Design review of a minibinder against a HicB-like antitoxin protein

The surface covered by the binder consisted of one face of a helix, a neighbouring strand and nearby loops, with aromatic and aliphatic side chains lying among charged ones. It belonged to a bacterial protein containing a HicB-like antitoxin domain, and the binder was a helical minibinder of 75 residues. None of these binders was made or tested; their structures and binding effects alike were computed.

Target sequence: MVVDIVIKKAIDGFSAEIPSIKGCESWAHDEETALEKILELASFYLKLPKDKFKLDKARKEEDTIIYKLIFHKS

Starting binder sequence: GRAKRELKELLKKIAKKGISEKDLKEVLDMVDKVEGEDAERLLKLLKMLMSKNMSKREARSIFRAMRAPIEFVLQ

Modelled complex:
Amino acid sequence: MVVDIVIKKAIDGFSAEIPSIKGCESWAHDEETALEKILELASFYLKLPKDKFKLDKARKEEDTIIYKLIFHKS
Amino acid sequence: GRAKRELKELLKKIAKKGISEKDLKEVLDMVDKVEGEDAERLLKLLKMLMSKNMSKREARSIFRAMRAPIEFVLQ
């Protein structure tokens, strides 16, 4: 299974969200931290430990970075 | 249960007065009292999101991120 993680540069830092999971969003001062926080939220919503995730950086645009979050769910 | 009601009331109180690191710590303590597997997972999530010496901006963002997970546990 694959979901998108969308990270956007904001005025005061970086926002992250998983659009396919309602309410799954985070914010941090830097991109790496915003990504780590959204992965913790994904682990909560999907009921999977983070070591079951694979992350692939799909594309980077002007102020947006998209990762593919890849996991298996029985 | 009583713990779930107390958590709901705490969230209402925080929403009225604003959000600080102290408010997040009160939420943490209250979540610890809620029984169940989902509440245990919520507690772990909150601990993983919180950092030492959080700024007000960071505390606010964590609280906003936690609203939906908390509502999920309280339903």

In the starting model, the binder met the target through its third and fourth helices. On the third, Leu42, Leu45, Met48 and Leu49 lay along the target helix bearing Lys37, Glu40, Leu41 and Phe44. Binder Arg41 hydrogen-bonded to the backbone of target Phe44, close to the like charge of target Lys47. On the fourth helix, Arg57 and Glu58 formed salt bridges with target Asp12 and Lys37, respectively. Binder Arg57 and Ser61 rested against target Trp27, and binder Pro69 against target Phe44 and Tyr45.

The first round tried K4R, which was predicted to be neutral for binding to the target. Position 4 lay on the binder's first helix, where neither lysine nor arginine made lasting contact with the target. The replacement kept the positive charge, and the starting design remained the running best.

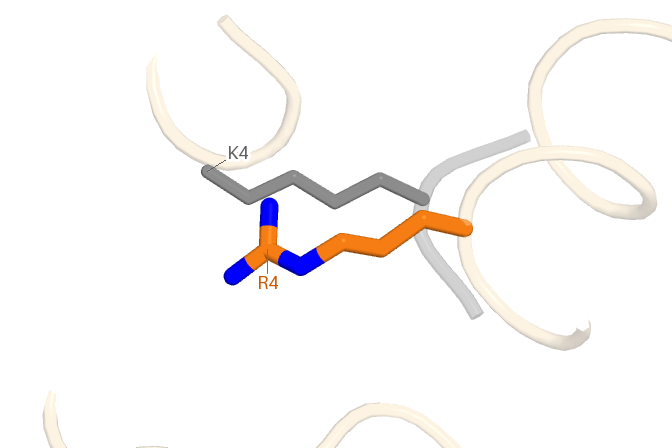
K4R is shown with no target residue near enough to draw, in the close-up colours of gray for the old side chain, orange for the new and blue for target residues. Dashes in these pictures mark polar contacts in a single prediction; the description keeps to bonds found in a majority of the models.

In the second round, the A68S change did not appreciably alter the binder's predicted affinity. Ala68, on the fourth helix, only grazed target Gly23 and Tyr45, whereas serine settled more fully against Gly23. The added hydroxyl appeared to fit beside this target loop without offering an advantage, and it was not kept.

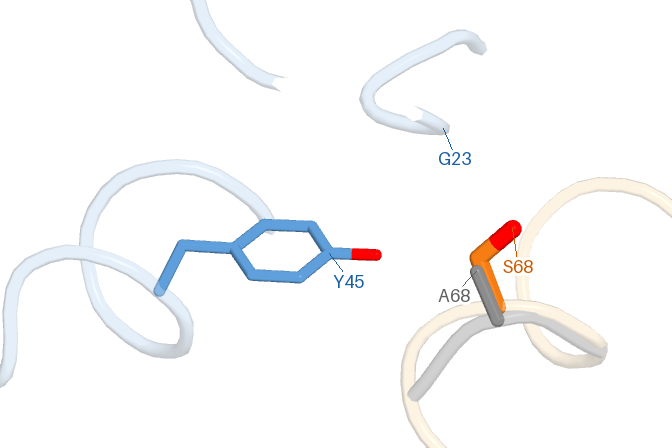
A68S is shown with target Gly23 and Tyr45.

S61Q, in the third round, disfavored binding in the prediction. Both serine and glutamine at this fourth-helix position lay against target Trp27, and binder Arg57 gained packing against target Asp12, so no lost contact explained the decline. The space beside the broad indole ring may simply have suited a short side chain better. Ser61 stayed.

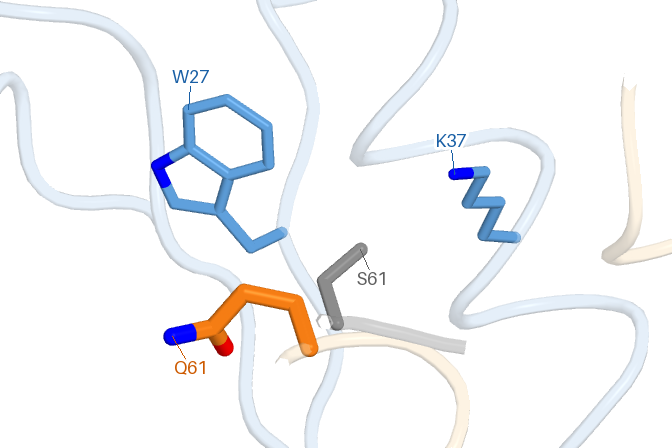
S61Q is shown with target Trp27 and Lys37.

The fourth round brought K25Q, computed to be neutral for binding. This replacement removed a positive charge from the binder's second helix, at a site where neither side chain engaged the target. The running best was unchanged.

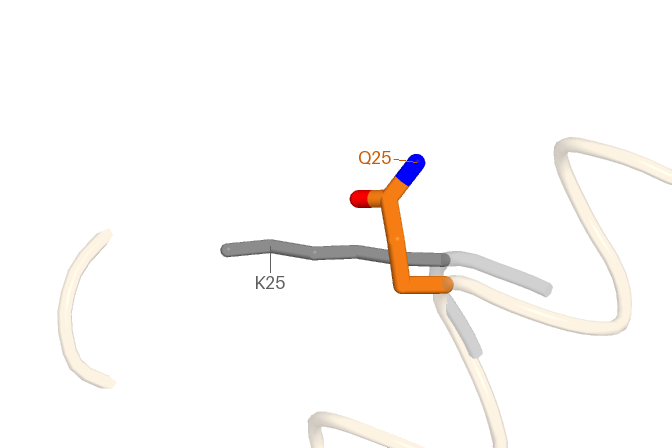
K25Q is shown with no target residue close enough to appear.

In the fifth round, the M48A change greatly increased the binder's predicted affinity. Met48, on the third helix, had leaned against target Glu40, and alanine did the same, so the contacts alone did not explain the gain. One possible reading was that a long, flexible, nonpolar side chain sat awkwardly beside the carboxylate, while a methyl group let the helices meet more comfortably. Alanine's strong preference for helices might also have helped. The M48A design became the running best.

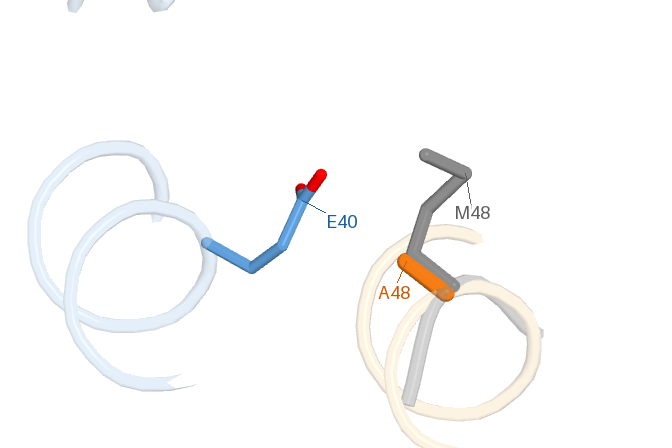
M48A is shown with target Glu40.

A65Y, tried on that design in the sixth round, was predicted to disfavor binding. Ala65, on the fourth helix, had lightly brushed target Gly23, Glu25 and Leu41. Tyrosine instead spread over target Glu25, Ser26 and Trp27. Farther along the binder helix, Ala68 gained contact with target Gly23 and Phe72 with target Tyr45, while Pro69 lost its hold on Tyr45. These shifts suggested that making room for the ring disturbed the seating of the helix, at a cost the new contacts did not repay. Alanine was retained.

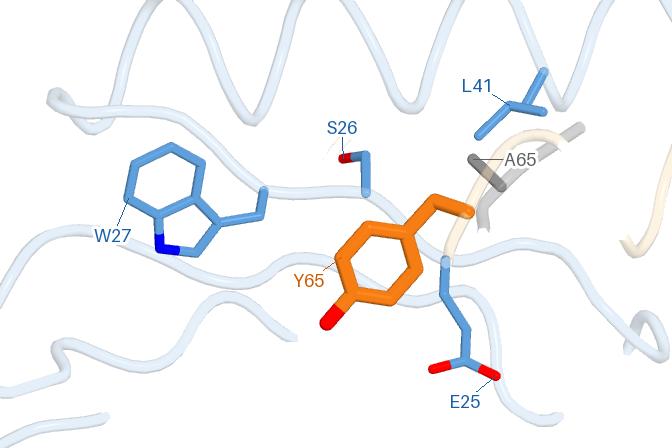
A65Y is shown with target Glu25, Ser26, Trp27 and Leu41.

For modelled binding, the seventh round's R64F was neutral. Arg64, on the fourth helix, had only skimmed target Glu25, and phenylalanine found no stable partner. Elsewhere, binder Ser55 gained a hydrogen bond to target His29, and binder Glu58 came away from target Trp27. Despite their opposite charges, the arginine and target Glu25 had formed no salt bridge, which probably left little to lose. The replacement was not adopted.

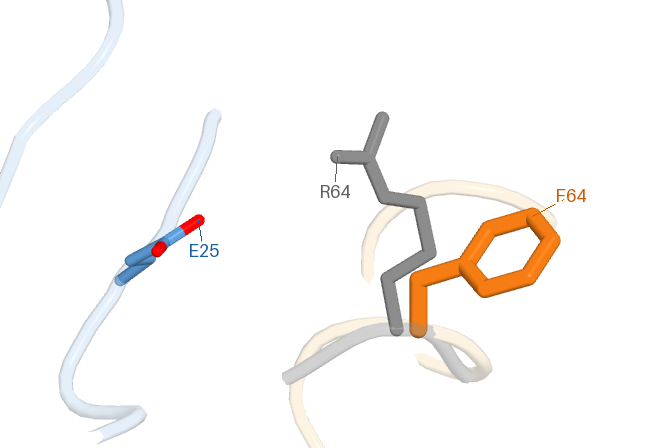
R64F is shown with target Glu25.

In the eighth round, I62V left the binder's expected affinity about where it was. Isoleucine and valine at this fourth-helix site both made only glancing contact with target Lys37. Shortening the branched side chain by a carbon preserved its nonpolar character, and the running best stood.

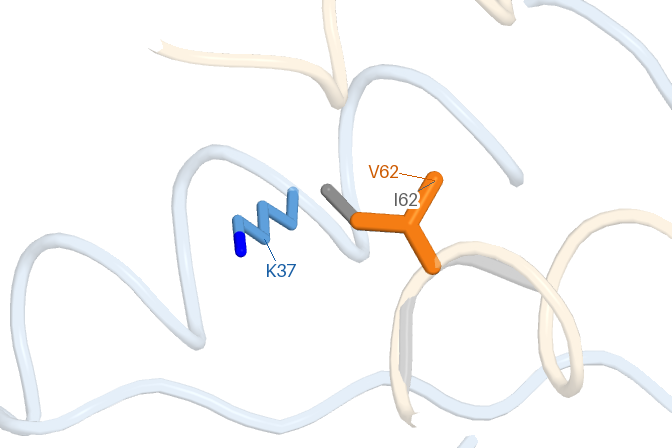
I62V is shown with target Lys37.

R57Y, in the ninth round, strongly disfavored predicted binding. Arg57 had lain against target Asp12 and Trp27 while forming a salt bridge with the aspartate. Tyrosine held no persistent contact with the target, and neighbouring binder Glu58 also lost touch with Trp27. Arginine can lie along an aromatic ring while presenting a positive charge to a carboxylate, a combination that seemed well matched to this site. Arg57 was kept.

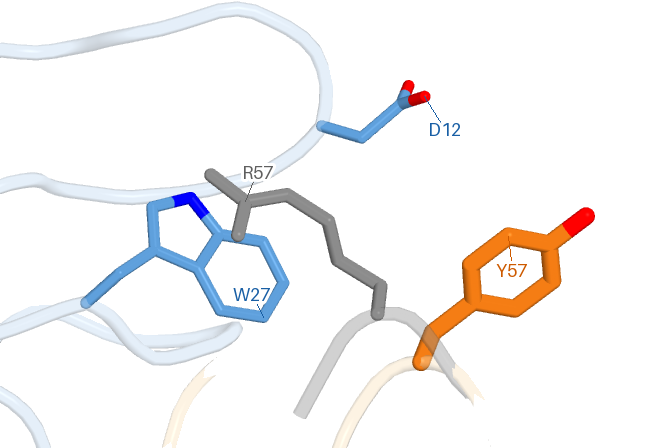
R57Y is shown with target Asp12 and Trp27.

The tenth round tried F72A, which the prediction found neutral for binding. Phe72, near the end of the fourth helix, had only just reached target Phe44, and alanine made no regular contact. The ring apparently contributed little in this design, but removing it brought no benefit, so it remained.

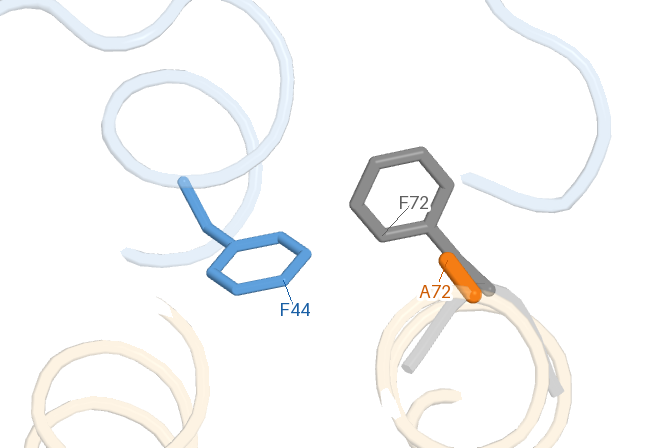
F72A is shown with target Phe44.

In the eleventh round, the E58R change sharply decreased the binder's computed affinity. In the running best, Glu58 on the fourth helix formed a salt bridge with target Lys37 and rested against target Trp27 and His29. Arginine merely grazed target Thr33 and Lys37. The surrounding contacts also shifted: binder Arg57 left target Trp27 for His29, binder Ser61 hydrogen-bonded to the backbone of target Trp27, and binder Ala68 met target Gly23. The likeliest cause was the charge reversal, which replaced an attraction to the lysine with a repulsion. Glu58 stayed.

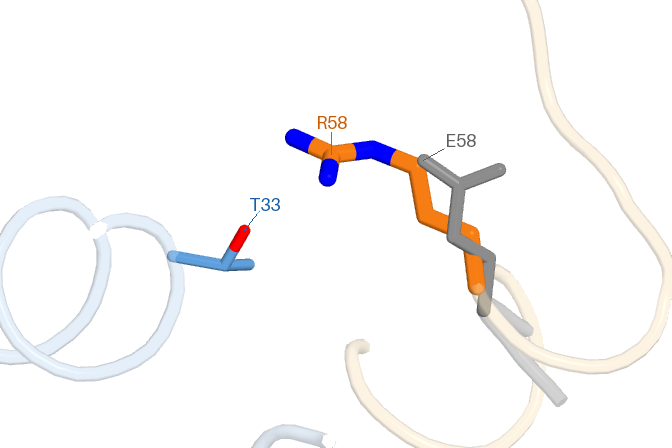
E58R is shown with target Thr33, with the old binder laid onto the new pose.

L11M, in the twelfth round, was predicted to be beneficial for binding. Neither leucine nor methionine at this first-helix position made sustained contact with the target, so the interface offered no explanation. An effect on how the binder's own helices fitted together was possible, though unproven. The replacement was carried forward, making L11M+M48A the running best.

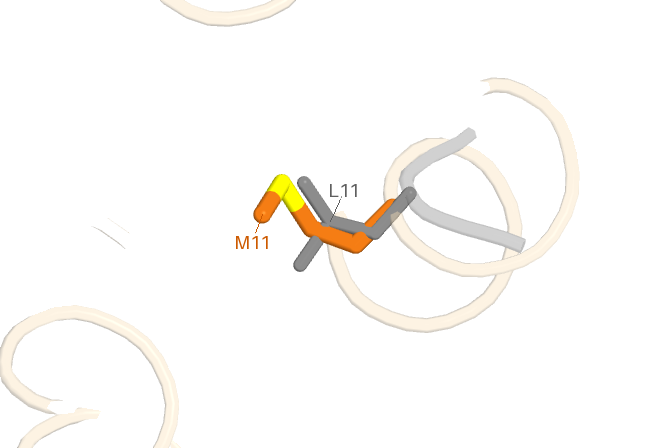
L11M is shown with no target residue near enough to draw.

In the thirteenth round, R57F greatly lowered the binder's modelled affinity. Phenylalanine preserved the contact that arginine had made with target Trp27, but gave up both the packing and the salt bridge with target Asp12. A ring beside the tryptophan thus appeared to be a poor substitute for the charge pair, and the running best was unchanged.

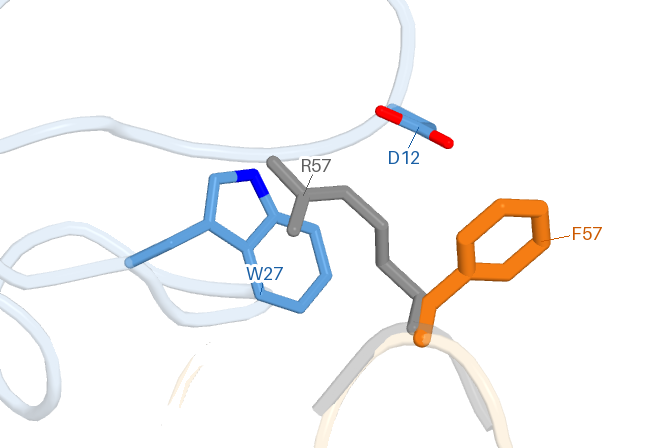
R57F is shown with target Asp12 and Trp27.

I62V returned in the fourteenth round, now on the L11M+M48A design, and had a neutral influence on predicted binding. Both side chains again sat at the edge of contact with target Lys37, so the change on the first helix seemed to have created no new preference here. Ile62 remained.

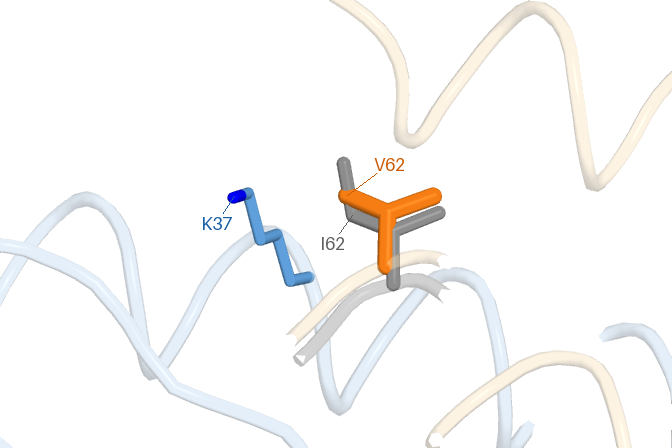
I62V is shown beside target Lys37.

The fifteenth round revisited R57Y, which was computed to be highly detrimental to binding. This time tyrosine did lie against target Trp27, but arginine's interactions with target Asp12 were again absent. Binder Glu58 also lost contact with target Trp27, as did binder Ala65 with target Leu41. Aromatic replacements at position 57 had fared badly whether or not they reached the tryptophan, which pointed to the missing Asp12 interaction as the shared cause. The arginine was retained.

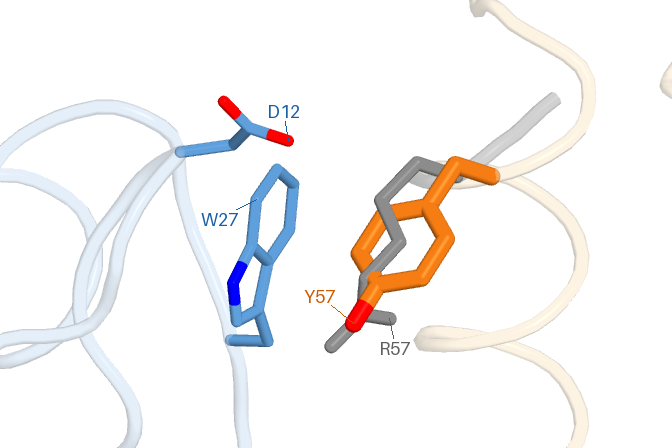
R57Y is shown beside target Asp12 and Trp27.

In the sixteenth round, the V31F change increased the binder's predicted affinity. Position 31 lay on the second helix, and neither valine nor phenylalanine engaged the target directly. On the binder's fourth helix, however, Ala68 gained contact with target Gly23 and Phe72 settled onto target Phe44 and Tyr45, while Ala65 came away from target Leu41. The larger side chain may have adjusted the helical bundle so that the end of that helix better covered the target's aromatic patch. L11M+V31F+M48A became the running best.

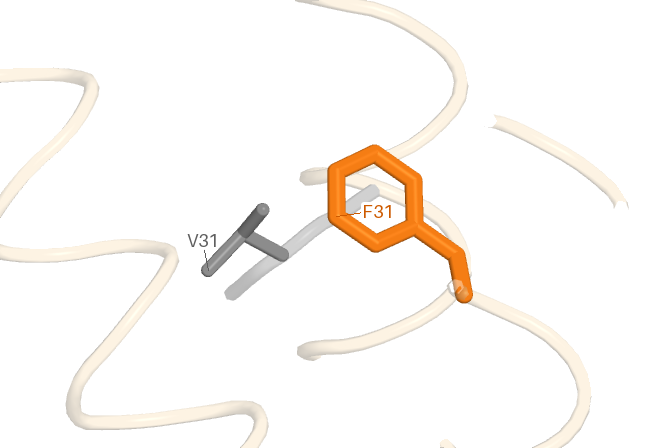
V31F is shown with the old binder laid onto the new pose and no target residue near enough to draw.

The seventeenth round applied I62V to this design, and it was neutral for expected binding. Valine, like isoleucine, made only marginal contact with target Lys37. The position seemed indifferent to this small loss of bulk in every background tried, and isoleucine was kept.

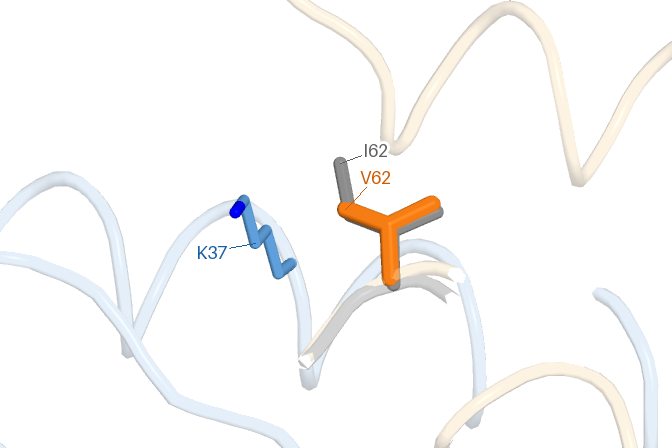
I62V is shown together with target Lys37.

In the eighteenth round, M66I made no appreciable difference to the binder's computed affinity. Although position 66 belonged to the fourth helix, neither methionine nor isoleucine had a consistent partner on the target. The exchange of one nonpolar side chain for another appeared to be tolerated, and it was not carried forward.

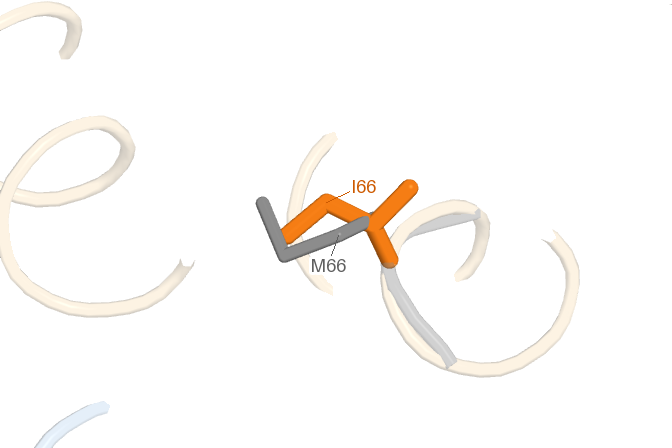
M66I is shown with no target residue close enough to appear.

The best design overall was L11M+V31F+M48A, which was predicted to bind far better than the start and had a confidently modelled interface. It preserved the starting salt bridges and nonpolar contacts. In addition, binder Ser55 hydrogen-bonded to target His29, Ala68 lay against target Gly23, Phe72 against target Phe44 and Tyr45, and Val73 against target Phe44.

Final binder sequence: GRAKRELKELMKKIAKKGISEKDLKEVLDMFDKVEGEDAERLLKLLKALMSKNMSKREARSIFRAMRAPIEFVLQ

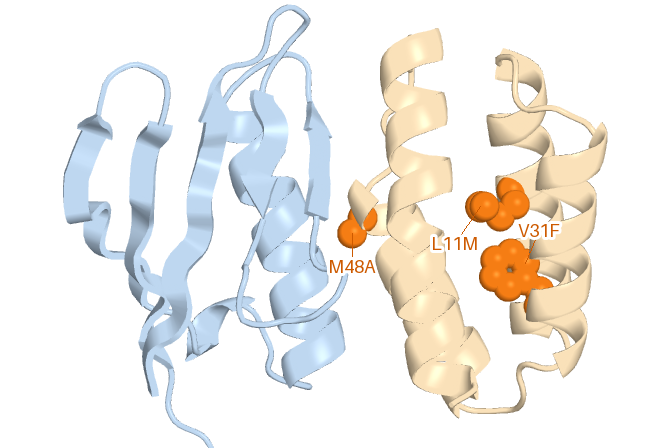
The whole final complex is shown with the target in pale blue, the binder in pale orange and the side chains changed by L11M+V31F+M48A as orange spheres.

Taken together, the predictions favored a binder that matched the target's charges around Trp27, with arginine at binder position 57 for target Asp12 and glutamate at 58 for target Lys37. Aromatic residues at 57 and a reversed charge at 58 carried the largest penalties. The favored design also covered the target helix with binder Leu42, Leu45, Leu49, Pro69, Phe72 and Val73, and reached its backbone with Arg41. Support for that group came from the modelled contacts, since only Phe72 was varied, and its removal was neutral before V31F was present.

The predictions also favored small side chains at several contact sites: alanine over methionine at binder position 48, opposite target Glu40; serine over glutamine at 61, opposite target Trp27; and alanine over tyrosine at 65. The replacements tried at binder positions 4, 25, 62, 64, 66 and 68 made little difference, while Met11 and Phe31 helped, apparently indirectly. On these predictions, the best course was to keep those two residues, preserve the charge pairs and the nonpolar cover, and avoid added bulk at 48, 61 and 65.